Interviewer: The target is a phage protein.

Target sequence: MKPSDDYYYQLDAAYQRKVDWQAGYEIALDEVAMEIDNDLKQGDQTHYHELTEMLCDNDNFWLAIGSGASYEPYRQEAIKKIAKRELHARMNDYDPD

Starting nanobody: EVQLVESGGGLVQPGGSLTLSCAASGFTLSIQPMAWYRQAPGKKRELVAGISPGGRTMYDDSVKGRFTISRDNAKNSVYLQMNSLRAEDTAVYYCARIGLYTDFIEDNVWGQGTLVTVSS

Designer: All the structures and effects here come from computation, and none from experiment.

Interviewer: Round one changes the binder's Arg56 to Glu in CDR2, numbering each chain sequentially. What happens?

Designer: The variant is predicted to bind more weakly. Arg56 forms a salt bridge with target Asp57, whereas with Glu the binder finds no reliable placement. Two facing negative charges probably repel, so Arg stays.

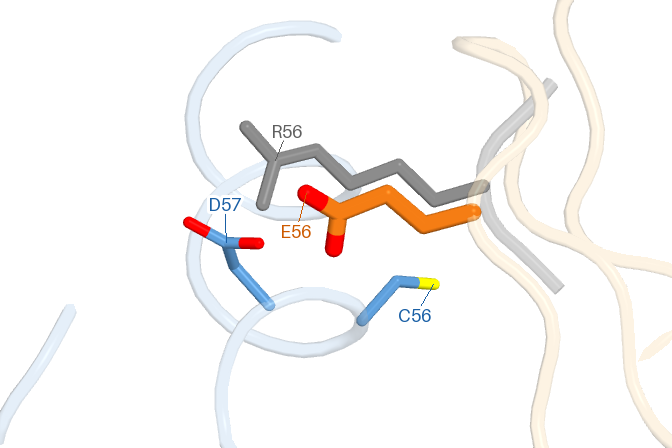
Arg56 to Glu near target Cys56 and Asp57, with the old side chain gray, the new one orange and target residues blue. Only one of the repeated predictions is pictured each time, with dashes for its possible hydrogen bonds; the text follows the consensus of the predictions, so the two can differ.

Interviewer: What about Tyr101 to Phe, in CDR3?

Designer: Predicted binding is about the same, so Tyr remains. Phe still meets target Leu40 and Tyr48, but hydrogen bonds to target Gln45 and the Lys41 backbone disappear. The hydroxyl seems dispensable.

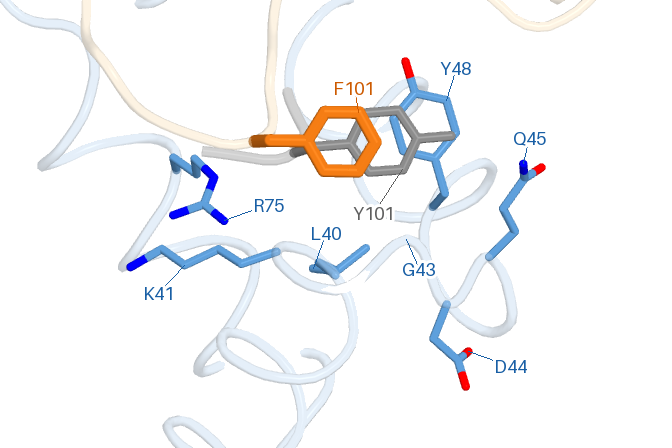
Tyr101 to Phe, with target Leu40, Lys41, Gln45 and Tyr48.

Interviewer: And Gly99 to Asn, in the same loop?

Designer: This is predicted to bind more tightly and becomes the reference for what follows. Both residues hydrogen-bond through their backbone to target Tyr71, and some packing elsewhere is lost, so the contacts don't explain the gain. Asn may restrain a loop that glycine leaves flexible.

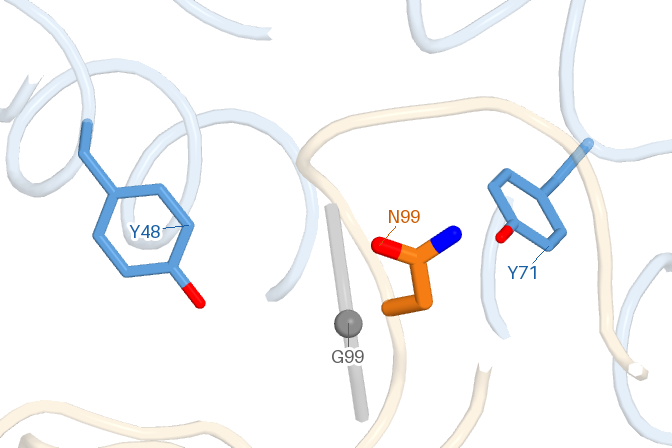
Gly99 to Asn, beside target Tyr48 and Tyr71.

Interviewer: How does Asp103 to Thr, also in CDR3, compare?

Designer: Computed binding holds level, and Asp stays. Asp103 lies near target Glu72, a like charge. Thr hydrogen-bonds to that glutamate and also touches target Tyr71 and Arg75, yet this apparently friendlier chemistry brings no clear benefit.

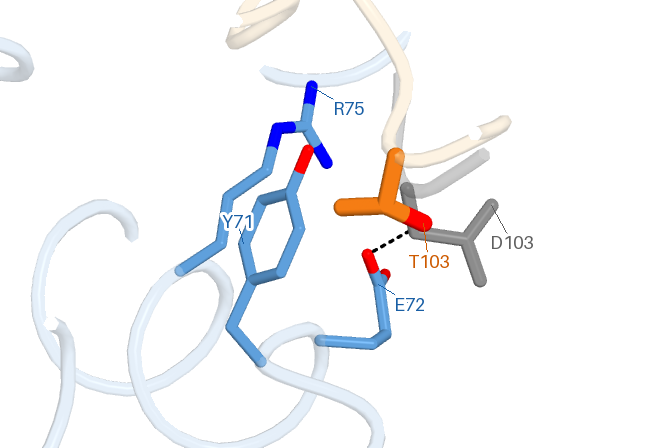
Asp103 to Thr, with target Tyr71, Glu72 and Arg75.

Interviewer: Next is its neighbor, Thr102 to Phe.

Designer: The prediction hardly moves, so the reference keeps Thr. Either residue rests against target Lys41 and makes a backbone hydrogen bond to target Tyr71. Contacts elsewhere come and go, but the larger ring finds no new partner.

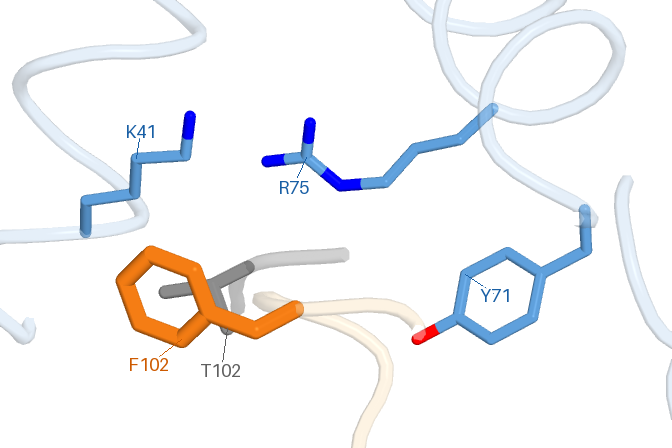
Thr102 to Phe, near target Lys41, Tyr71 and Arg75.

Interviewer: What does Tyr101 to Leu do?

Designer: It leaves predicted binding much as it is, and isn't carried forward. Leu touches target Leu40 and Lys41, giving up the tyrosine's contacts with Gly43, Gln45, Tyr48 and Arg75. Binder Asp103 meanwhile gains a hydrogen bond to target Ser70. An aromatic ring appears optional here.

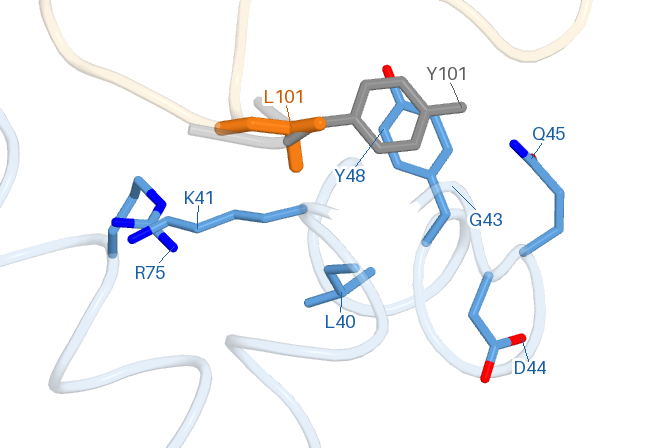
Tyr101 to Leu, with target Leu40, Lys41 and Tyr48.

Interviewer: Further along CDR3, what about Ile105 to Pro?

Designer: Tighter binding is predicted, and Pro joins Asn99 in the reference. Ile only grazes target Tyr71, while Pro settles against it, and binder Ser52 gains a hydrogen bond to target Glu53. Proline often sits well on aromatic rings and may also stiffen the loop.

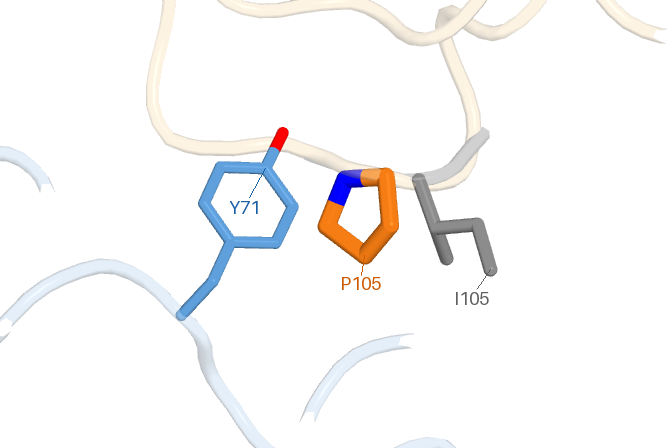
Ile105 to Pro, beside target Tyr71.

Interviewer: Round eight changes Pro53 to Tyr in CDR2.

Designer: That variant is predicted to bind far more weakly, so Pro stays. Pro lies against target Thr52; Tyr instead reaches target His49 and makes a backbone hydrogen bond to Glu53. That exchange hardly explains so large a drop. Perhaps the loop needs proline's compact, constrained shape.

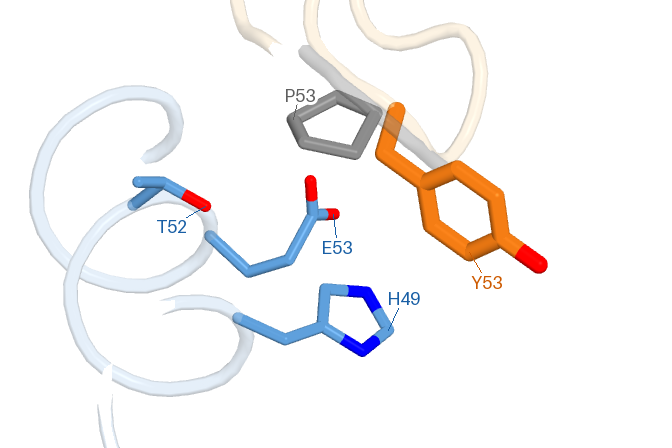
Pro53 to Tyr, with target His49, Thr52 and Glu53.

Interviewer: And Ser30 to Thr, in CDR1?

Designer: No real change is predicted, and Ser is retained. Neither residue keeps in touch with the target, which probably explains the tolerance, although some contacts shift elsewhere.

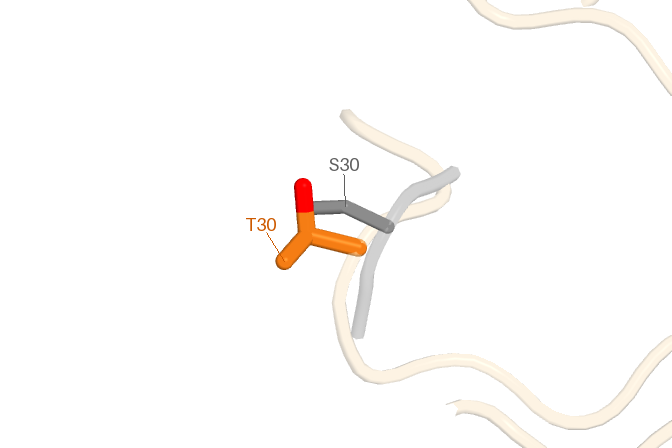
Ser30 to Thr, with no target residue close enough to draw.

Interviewer: How does Gln32 to Met, nearby, fare?

Designer: Modelled binding is much weaker, so the reference keeps Gln. Both side chains touch target Tyr48, but only Gln hydrogen-bonds to it. Binder Pro33 also loses contact with that tyrosine, and binder Thr102 loses its backbone bond to target Arg75. Since Met is similar in size, the polar amide is probably what matters.

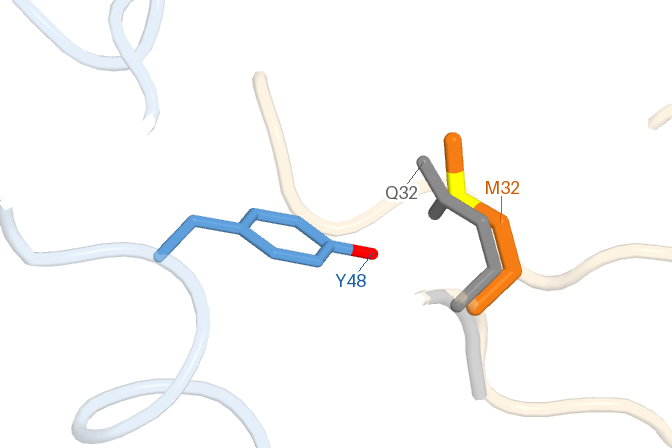
Gln32 to Met, beside target Tyr48.

Interviewer: Still in CDR1, what about Pro33 to Asp?

Designer: It is predicted to bind far more weakly and is dropped. Pro nestles against target Tyr48 and Thr52, while the Asp variant has no dependable bound arrangement. A likely cause is the cost of burying a charge against a largely nonpolar surface.

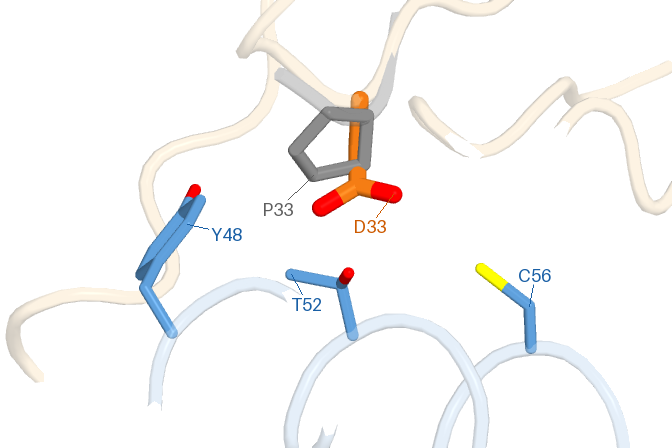
Pro33 to Asp, near target Tyr48, Thr52 and Cys56.

Interviewer: Back in CDR3, the next mutation is Tyr101 to Asn.

Designer: Predicted binding weakens, so Tyr stays. Asn touches target Lys41 and hydrogen-bonds to Arg75, but loses the packing against Leu40 and Tyr48. Tyr, Phe and Leu all reach target Leu40 and fare alike, which suggests that hydrophobic bulk there is the useful feature.

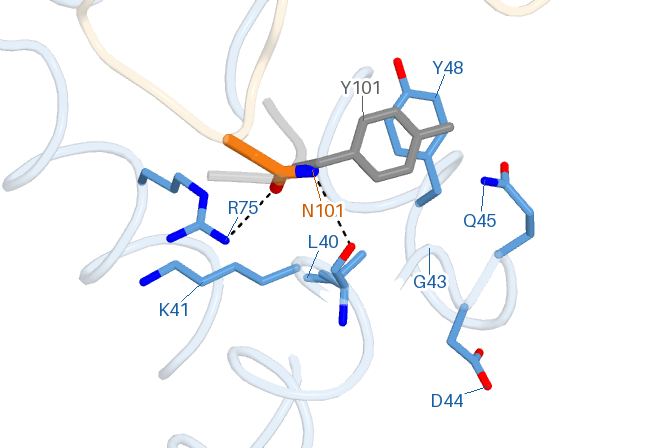
Tyr101 to Asn, with target Leu40, Lys41, Tyr48 and Arg75.

Interviewer: What happens with Pro33 to Leu, in CDR1?

Designer: This one is predicted to bind more tightly and becomes the reference. Leu trades proline's contacts with target Tyr48 and Thr52 for Cys56, Phe61 and Trp62, a hydrophobic patch on the target's helices. Binder Tyr37, in the framework, also gains a hydrogen bond to the backbone of target Ile65. A longer nonpolar side chain seems to suit this site, consistent with the result for Asp.

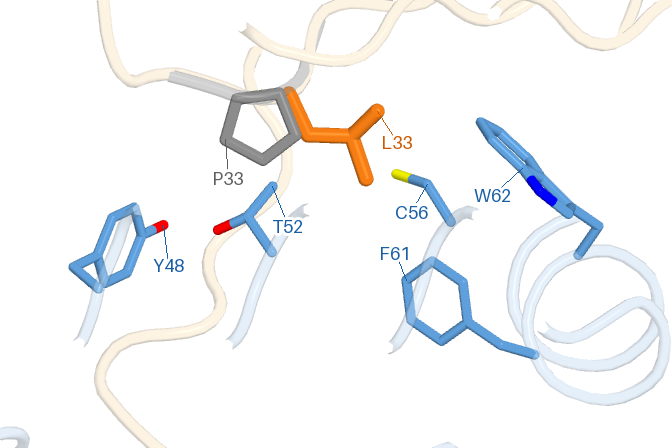
Pro33 to Leu, with target Tyr48, Thr52, Cys56, Phe61 and Trp62.

Interviewer: And Ile51 to Leu, in CDR2?

Designer: Expected binding is essentially unchanged, so Ile remains. Each isomer merely brushes target Trp62, and moving the branch point presumably matters little with so slight a contact.

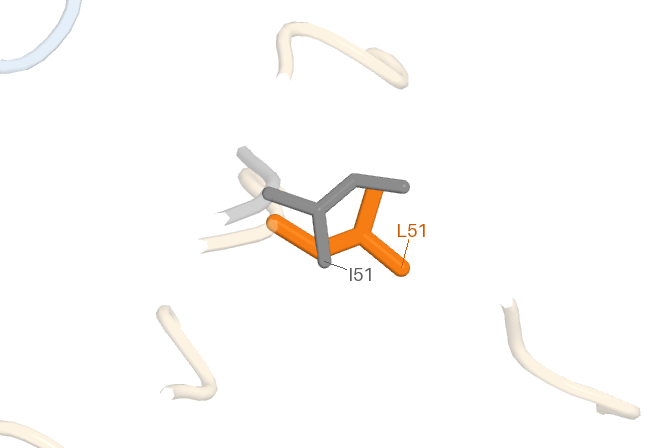
Ile51 to Leu, with no target residue near enough to show.

Interviewer: Next door, what does Gly50 to Leu do?

Designer: The design is predicted to bind more weakly, and Gly is kept. Gly scarcely reaches target Trp62, whereas Leu contacts Cys56, Trp62 and Ile65. However, binder Leu33 loses its own contact with that tryptophan, and binder Thr102 loses a backbone bond to target Tyr71. The two leucines may be competing for space.

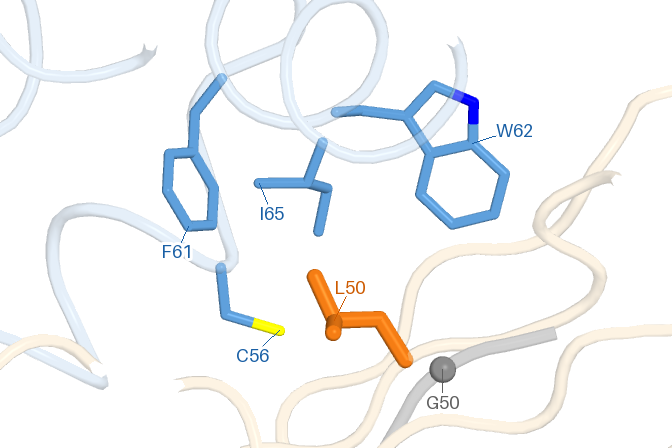
Gly50 to Leu, near target Cys56, Phe61, Trp62 and Ile65.

Interviewer: How about Leu100 to Ser, in CDR3?

Designer: Weaker binding is predicted, so Leu stays. It sits among target Tyr48, Thr52, Leu55, Phe61 and Tyr71. Ser hydrogen-bonds to the first two, but that apparently cannot make up for vacating a hydrophobic pocket.

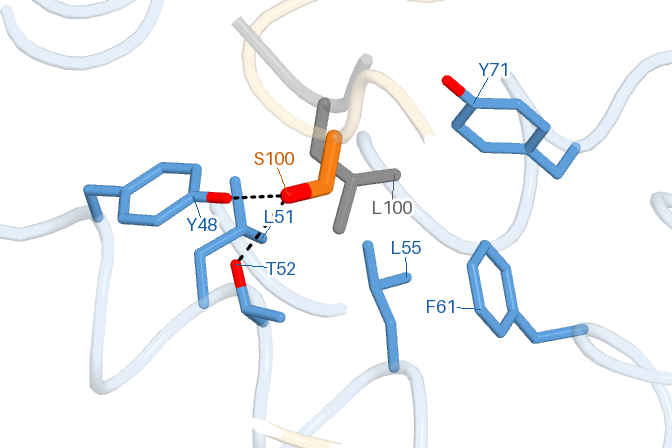
Leu100 to Ser, with target Tyr48, Thr52, Leu55, Phe61 and Tyr71.

Interviewer: Which design ranks highest overall?

Designer: The one combining Gly99 to Asn, Ile105 to Pro and Pro33 to Leu. It is predicted to bind far more tightly than the start, with a confidently modelled interface.

Final sequence: EVQLVESGGGLVQPGGSLTLSCAASGFTLSIQLMAWYRQAPGKKRELVAGISPGGRTMYDDSVKGRFTISRDNAKNSVYLQMNSLRAEDTAVYYCARINLYTDFPEDNVWGQGTLVTVSS

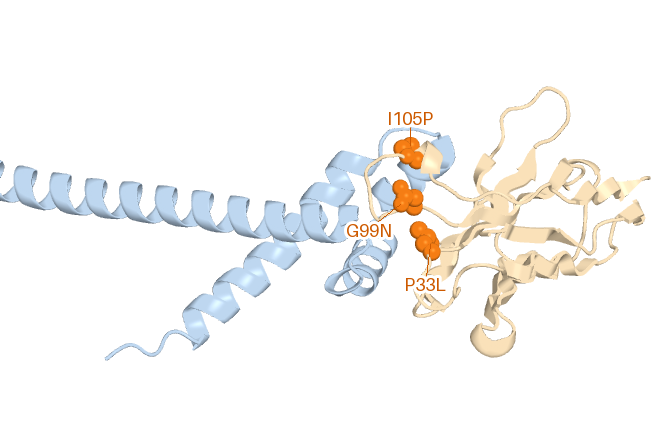
The whole final complex, with the target pale blue, the binder pale orange and the side chains that differ from the start as orange spheres.

Interviewer: So what does this target want from a binder?

Designer: The predictions favor nonpolar side chains against its helices: binder Leu100 in the pocket around target Leu55 and Phe61, Leu33 against target Cys56, Phe61 and Trp62, and Pro105 on target Tyr71. Binder position 101 does best with a sizeable hydrophobic group reaching target Leu40, whether Tyr, Phe or Leu.

Around these, they favor binder Arg56 opposite target Asp57 and Asn over Gly at 99. Gln also beats Met at 32, although its hydrogen bond to target Tyr48 isn't among the final model's contacts.

They argue against acidic residues at binder positions 33 and 56, small polar ones at 100 and 101, and added bulk at Gly50 or Pro53. Extra contacts alone, as with Thr103 or Leu50 in the binder, don't ensure tighter predicted binding.